# Substitutions in a nanobody against an archaeal PqqD family protein

The target is a PqqD family protein from Archaea: MELEKLYKKGNVARAEDGSLLLVNDDKVAYSVNEVVIMIWDVCNGISFKELVNVIASSSGEDTAQLKPALEGLINEMVEAKLIEIR

The starting nanobody, numbered sequentially along its chain: QVQLQESGGGLVQAGGSLRLSCAASGSVGSLGNAGWYRQAPGKQRELVAHSSEGGYTYYADSVKGRFTISRDNAKNTVYLQMNSLKPEDTAVYYCNAIFRDDDGDDDEYWGQGTQVTVSS

Structure prediction before any mutation:
Amino acid sequence: MELEKLYKKGNVARAEDGSLLLVNDDKVAYSVNEVVIMIWDVCNGISFKELVNVIASSSGEDTAQLKPALEGLINEMVEAKLIEIR
Amino acid sequence: QVQLQESGGGLVQAGGSLRLSCAASGSVGSLGNAGWYRQAPGKQRELVAHSSEGGYTYYADSVKGRFTISRDNAKNTVYLQMNSLKPEDTAVYYCNAIFRDDDGDDDEYWGQGTQVTVSS
Repeated sequence: MELEKLYKKGNVARAEDGSLLLVNDDKVAYSVNEVVIMIWDVCNGISFKELVNVIASSSGEDTAQLKPALEGLINEMVEAKLIEIR
Repeated sequence: QVQLQESGGGLVQAGGSLRLSCAASGSVGSLGNAGWYRQAPGKQRELVAHSSEGGYTYYADSVKGRFTISRDNAKNTVYLQMNSLKPEDTAVYYCNAIFRDDDGDDDEYWGQGTQVTVSS
């Protein structure tokens, strides 16, 4: 088991036009799609390696292709205070 | 003091079934993401099943189709139904769960583990 784990922060919301938002604890909202919300939702108490396996299992995508995309997304979510790394 | 307690482990013949339960002792808040891990002798602990707060589930390839994770949020309890058990499933099974407390902070807990032994 890797020592570094991902923890989701914030809440899901909808804008008046029905679009999906993730809102961090500072009340800053980010427009997202359903796939991003699913990835965020599973990122609670699991490692990045485990996240890659979870997403590969659900999508059927090759883990080598998924890793850089997921790493970029996770880094963006950390910057947005929607994920903590511990 | 809060602890997760696993139950339902034991000795079972190959092809049999067991149902593991994981419940918090004490006041914990509400159940968030949870998972089952296992560790066989001489091997690293591995994620077997995961249940997200939003309703997504994951299973390791070695157990897919045979194991089912479920949850009872009202009881803050997580389950693992294990069917068609094989000797390779022999391991200590650990529950991991995150609970949101009254202050809105998440607290992560691990159980002490329950032995599952599958004989041929």

Every structure and outcome here comes from computational prediction, and no binding has been measured.

Candidate 1 is N33D/I98L. Binder N33, in CDR1, hydrogen-bonds to the backbone of target D41 and rests against N44, while I98, in CDR3, lies against target Y7 and N44. The pair is predicted to be very harmful, and the starting sequence remains the working design. No reliable binding arrangement emerges. An aspartate beside target D41 could be repelled, but neither substitution is tested alone here.

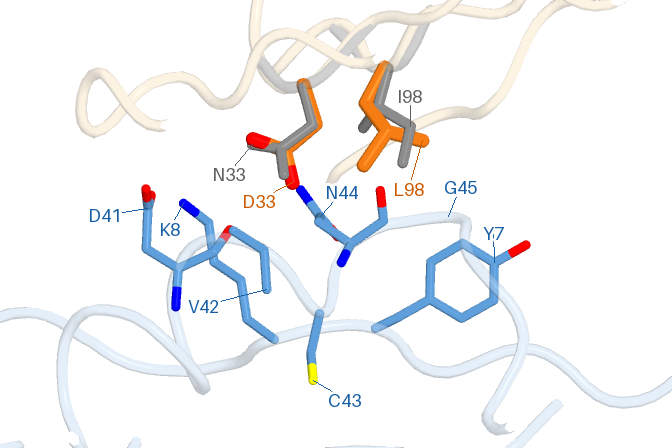
N33D/I98L overlaid on the starting pose near target Y7, D41 and N44, with old side chains gray, new ones orange and target residues blue. Each close-up shows one of several predicted models, with close polar atoms joined by dashes; the text goes by what most predictions agree on, which may be fewer bonds.

Candidate 2 makes only I98L, reshaping the side chain that meets target Y7 and N44. It is predicted to boost binding and becomes the working design. Leucine keeps those contacts and reaches target G45, perhaps because it branches farther from the backbone. Elsewhere, binder Y37 gains a hydrogen bond to target E50, while binder Y58 leaves target N53. This points to N33D as the problem in candidate 1.

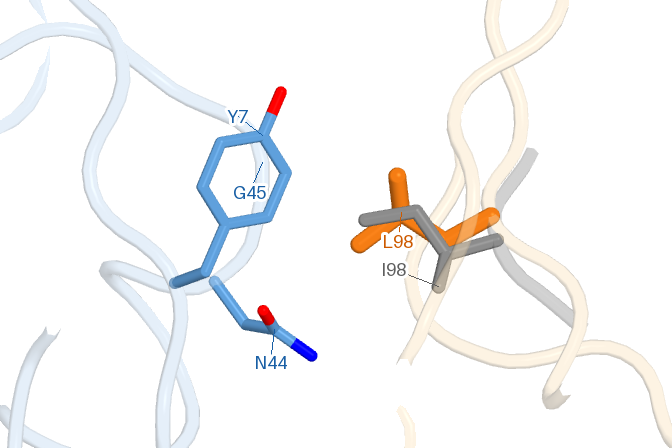
I98L beside target Y7, N44 and G45.

Candidate 3 combines N33R/G54P/D106G. Binder N33 bonds to the backbone of target D41 and N44, the backbone of G54 in CDR2 bonds to target D41, and D106 in CDR3 bonds to target N44 and R86. Expected to be a far weaker binder, it is dropped. It cannot be placed reliably on the target. Proline's lack of a backbone NH is one possible cause, and arginine's bulk is another.

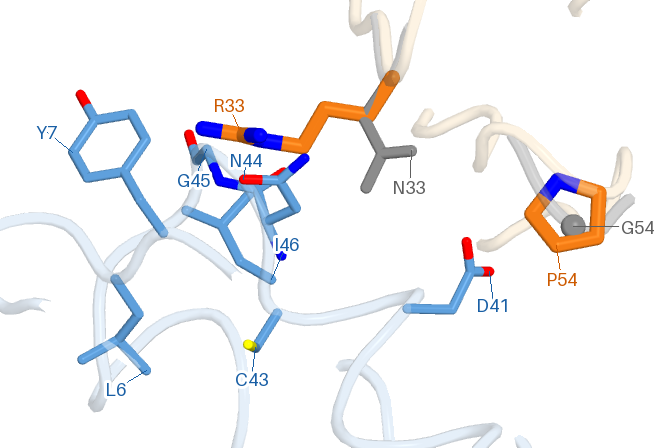
N33R and G54P overlaid on the earlier pose near target D41 and N44.

Candidate 4 is Y58F/E108V. Binder Y58, in CDR2, leans on target V54 and S57, and E108, in CDR3, forms a salt bridge with target K5 and a hydrogen bond with Y7. This version is far inferior by the score and is set aside, with no convincing complex. Valine cannot make glutamate's polar contacts, though the missing tyrosine hydroxyl may also matter.

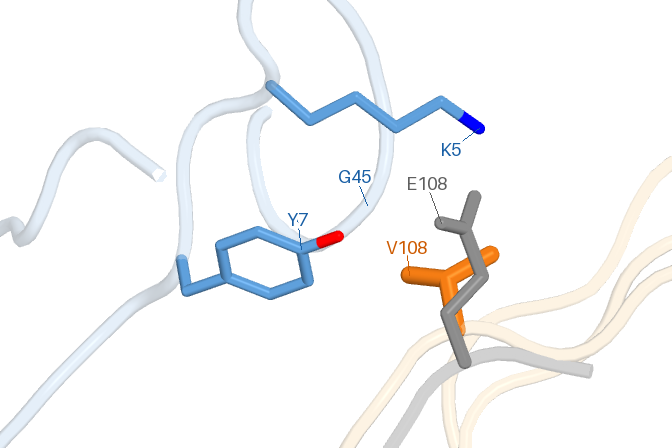
E108V overlaid on the earlier pose near target K5 and Y7.

Candidate 5 introduces G54L/D106N. The glycine holds target D41 through its backbone, and the aspartate bonds to target N44 and R86. The pair is predicted to be helpful, and both substitutions join the working design. Binder L54 keeps the backbone bond and adds side-chain contact with target D41, as do binder S52 and Y56. N106 still bonds to target N44 and now reaches the backbone of target K8. Either the snugger surroundings of D41 or the new bond could explain the gain.

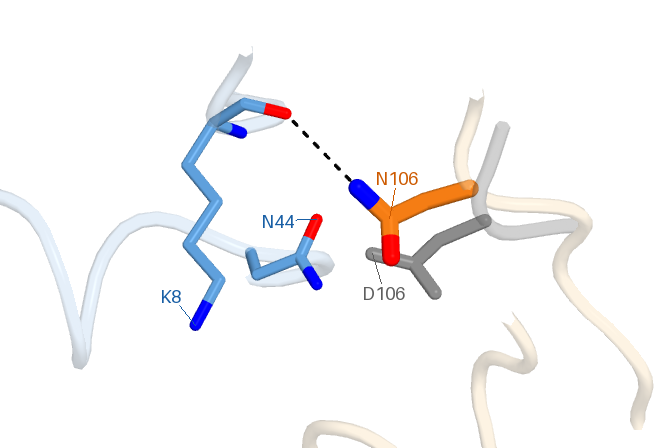
D106N beside target K8 and N44.

Candidate 6 changes CDR2 with E53K/L54K/Y56F. Binder E53 forms a salt bridge with target K8 while sitting near the similarly charged D41. L54 touches target D41, and Y56 covers target M38 and D41. The combination is predicted to diminish binding sharply and is discarded. Its position on the target is uncertain, but a lysine at 53 would plausibly repel target K8, outweighing any attraction to D41.

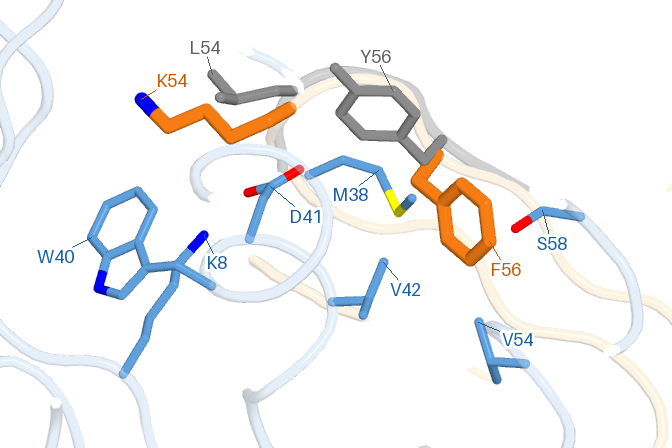
Y56F and L54K overlaid on the earlier pose near target K8, M38 and D41.

Candidate 7, L54I, swaps the leucine lying against target D41 for its isomer. This is expected to reduce affinity greatly, so leucine stays. There is no dependable complex whose contacts could explain so large an effect. Branching next to the backbone may strain the CDR2 turn that bonds to D41.

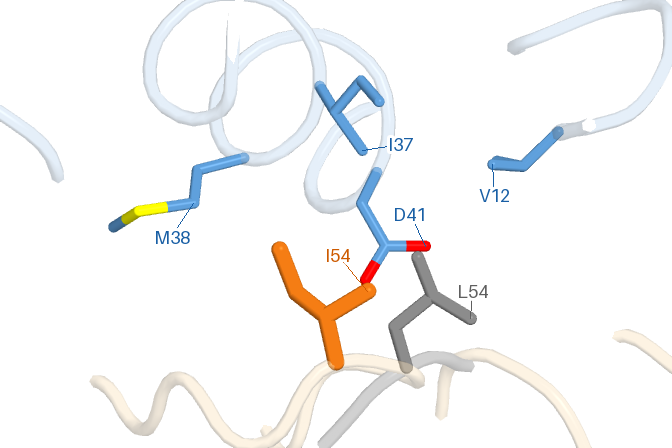
L54I with target V12, I37, M38 and D41.

Candidate 8, E108L, replaces the glutamate that pairs with target K5 and both touches and hydrogen-bonds to Y7. It is predicted to be very harmful and is not kept. The nanobody again finds no well-defined placement. Leucine offers similar bulk without charge or hydrogen bonding, which suggests that the polar contacts matter and that E108V could have been enough to undermine candidate 4.

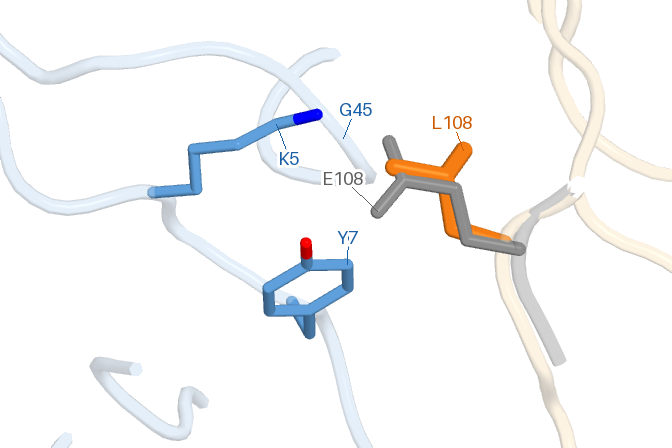
E108L overlaid on the earlier pose near target K5 and Y7.

Candidate 9 is G32Q/L98V/E108D. Binder G32, in CDR1, has no consistent partner, L98 touches target Y7, N44 and G45, and E108 engages target K5 and Y7. The trio is expected to enhance affinity and becomes the working design. Q32 only grazes target K8 and N44, V98 retains just the N44 contact, and D108 preserves the salt bridge and hydrogen bond. Binder D107 also gains a salt bridge with target R86. Shorter side chains may let CDR3 settle more comfortably, but no single substitution can take the credit.

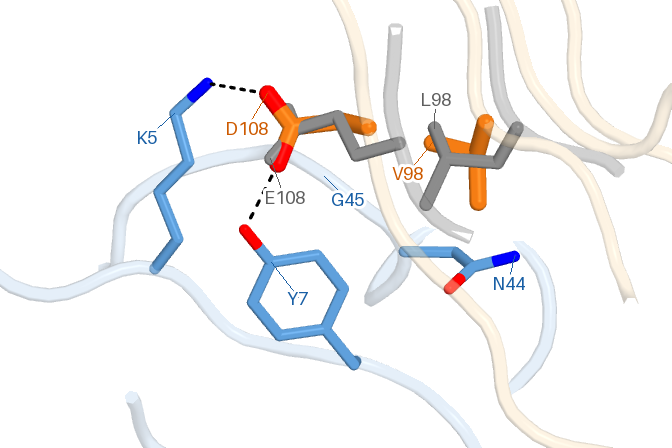
E108D and L98V beside target K5, Y7, N44 and G45.

Candidate 10 makes L54Y/N106E. Binder L54 sits on target D41, while N106 touches target N44 and bonds to K8 and R86. It is inferior by the score, leaving the working design unchanged. The tyrosine extends to target V12 and W40. The glutamate pairs with target K9 but gives up K8 and N44, and binder D105 loses its own bridge to K9. The new salt bridge may therefore be only a trade, and a wider footprint is no guarantee of improvement.

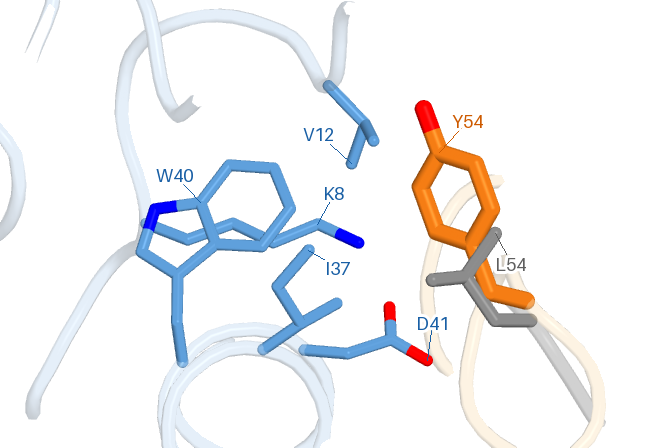
L54Y among target V12, W40 and D41.

Candidate 11 is S52R/N96D/V98H. Binder S52, in CDR2, hydrogen-bonds to target D41 and nestles against V42. In CDR3, N96 skims target K5 and G45, and V98 meets target N44. The result is expected to be a much weaker binder and is dropped. With no trustworthy arrangement to inspect, one guess is that arginine overfills the serine's space.

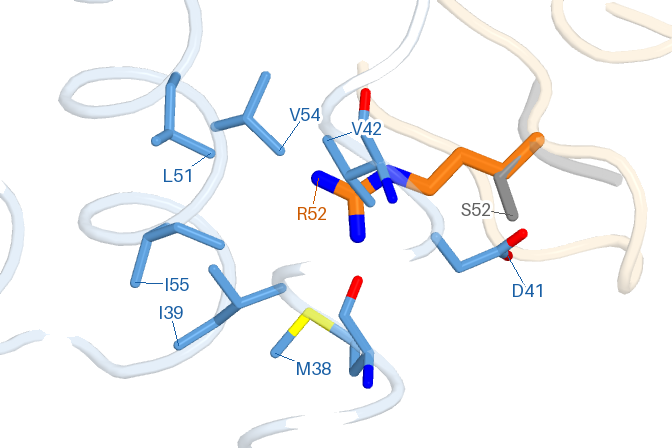
S52R overlaid on the earlier pose near target M38, D41 and V42.

Candidate 12, N33L/Y58Q, replaces the asparagine bonded to target D41 and N44 and the tyrosine lying over target V54 and S57. It is predicted to diminish binding greatly and is not carried forward. Binder L33 makes no lasting contact, while Q58 touches target V42 and V54. Losing the asparagine's hydrogen bonds is a likely cost despite new bonds elsewhere, though losing the aromatic ring may contribute.

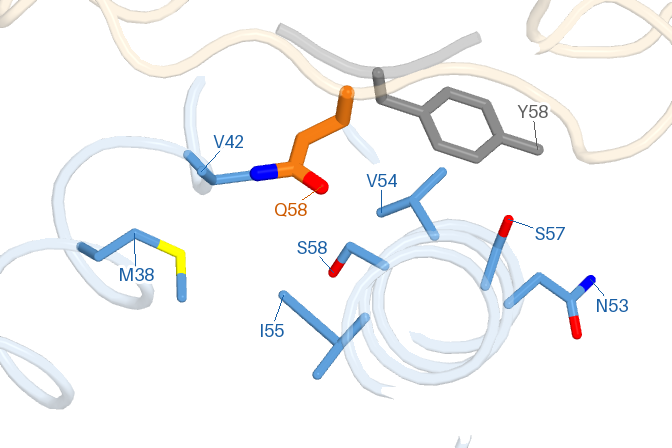
Y58Q near target V42, V54 and S57.

Candidate 13 combines H50F/S52R/N96Y. Binder H50, in CDR2, lightly brushes target V42, N44 and I46, S52 bonds to target D41, and N96 is at the fringe of target K5 and G45. Far inferior by the score, it is set aside without a credible binding geometry. All three side chains grow, so crowding is plausible. S52R is shared with candidate 11 but is isolated in neither.

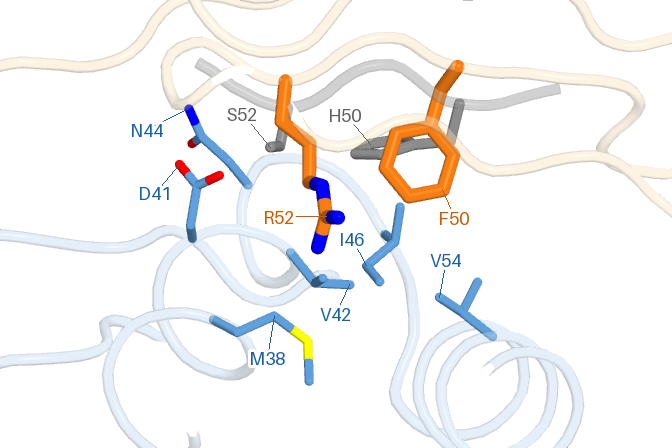
S52R and H50F near target D41, V42, N44 and I46.

Candidate 14 is Q32A/N33R/Y56T. Binder Q32 grazes target K8 and N44, N33 bonds to target D41 and N44, and Y56 covers target M38 and D41. These substitutions are expected to reduce affinity steeply and are discarded. The nanobody shifts: R33 bonds to the backbone of target G45 but approaches the positive K5, and T56 meets target V42. Binder D107 loses its bridge to target R86. Charge repulsion and lost aromatic contact could both play a part.

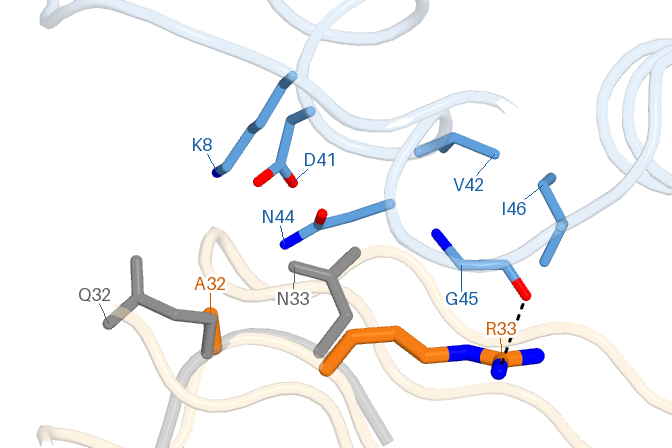
N33R and Q32A near target K8, D41, N44 and G45.

Candidate 15, N106A, trims the residue that touches target N44 and bonds to K8 and R86. It is predicted to be harmless, but brings no gain, so the working design stays. Alanine keeps only the backbone bond to R86. Binder R100 and D105 also lose contacts, while Q32 gains a hydrogen bond to target N44. The asparagine side chain appears dispensable.

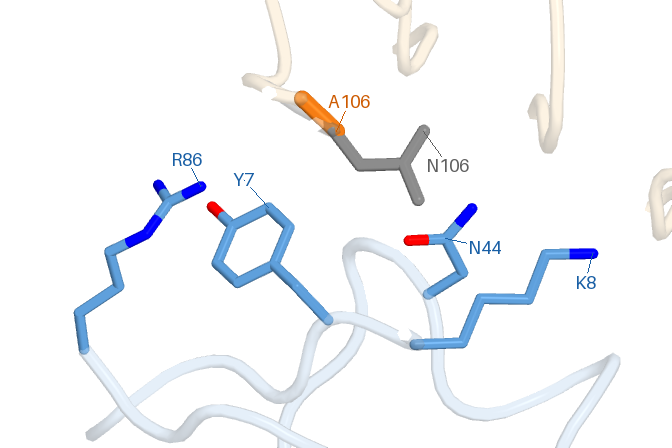
N106A beside target K8, N44 and R86.

Candidate 16 alters CDR3 with R100E/D103S/N106S. Binder R100 hydrogen-bonds to target G10 and N11, D103 has no regular partner, and N106 contacts target K8, N44 and R86. Predicted binding is about the same, and the substitutions are not adopted. Neither E100 nor S103 holds the target, while S106 keeps the backbone bond to R86. These side chains seem to contribute little, although a new bond from binder Q32 to target N44 may compensate.

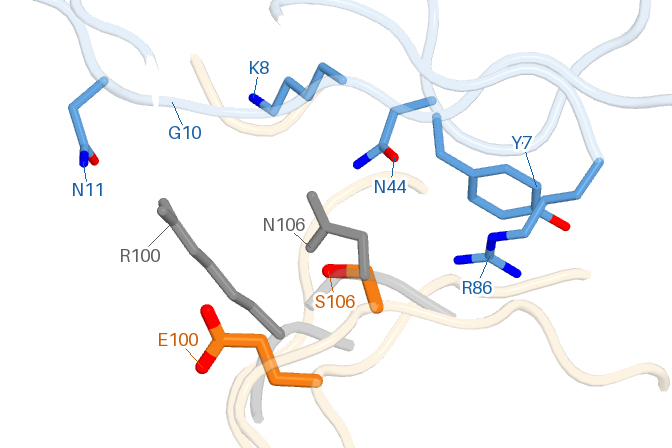
N106S and R100E near target G10, N11, N44 and R86.

Candidate 17 is Q32L/G55H. Binder Q32 has glancing contact with target K8 and N44, as G55 in CDR2 does with target D41. The pair is roughly level by the score, so the working design stands. L32 just reaches N44 and H55 just reaches D41, suggesting that both positions are peripheral enough to accept different chemistry.

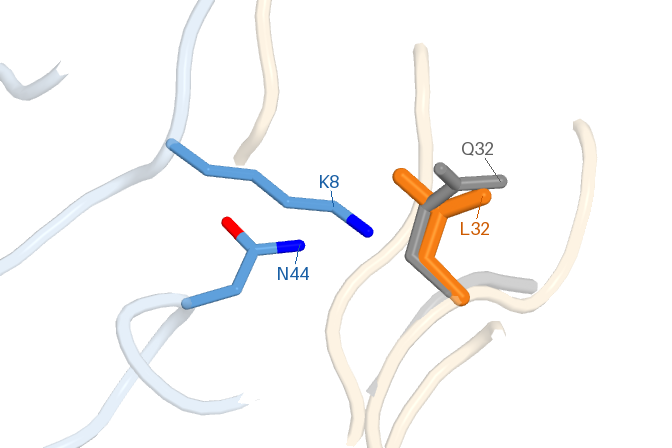
Q32L beside target K8 and N44.

The best design overall is candidate 9, which carries G32Q/G54L/I98V/D106N/E108D and is expected to be a far stronger binder than the start, with a confidently predicted interface.

Its sequence is: QVQLQESGGGLVQAGGSLRLSCAASGSVGSLQNAGWYRQAPGKQRELVAHSSELGYTYYADSVKGRFTISRDNAKNTVYLQMNSLKPEDTAVYYCNAVFRDDDGDNDDYWGQGTQVTVSS

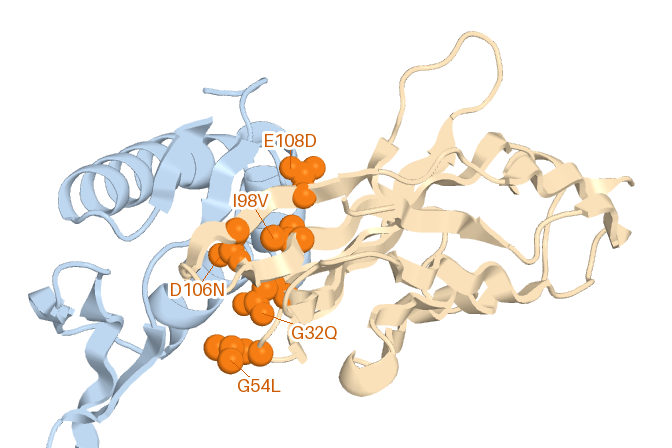
The final complex, with the target pale blue, the binder pale orange and side chains that differ from the start as orange spheres.

The predictions favor a binder that surrounds target D41 and N44 with compact hydrogen-bonding groups. That means asparagine at binder position 33 and serine at 52: every candidate replacing either fares much worse, though always with other substitutions present. Leucine suits position 54, where it lies on target D41 and preserves the backbone bond. At 98, a modest hydrophobic residue fits against target N44, with leucine preferred to isoleucine and valine working alongside Q32 and D108.

They also favor acidic side chains facing the target's basic residues. The clearest case is binder position 108, where aspartate or glutamate engages target K5 and Y7. Binder E53, D105 and D107 pair with target K8, K9 and R86, respectively. Binder Y56 and Y58 cover target M38 and V54, while framework Y37 and L47 meet target E50, and K64 bonds to target S57. None of these supporting residues is tested alone.

The changes to avoid, by these predictions, are a hydrophobic residue at 108 and isoleucine at 54, and probably charge reversal at 53 or added bulk around 33 and 52. Binder positions 32, 55, 100, 103 and 106 offer the most room for variation.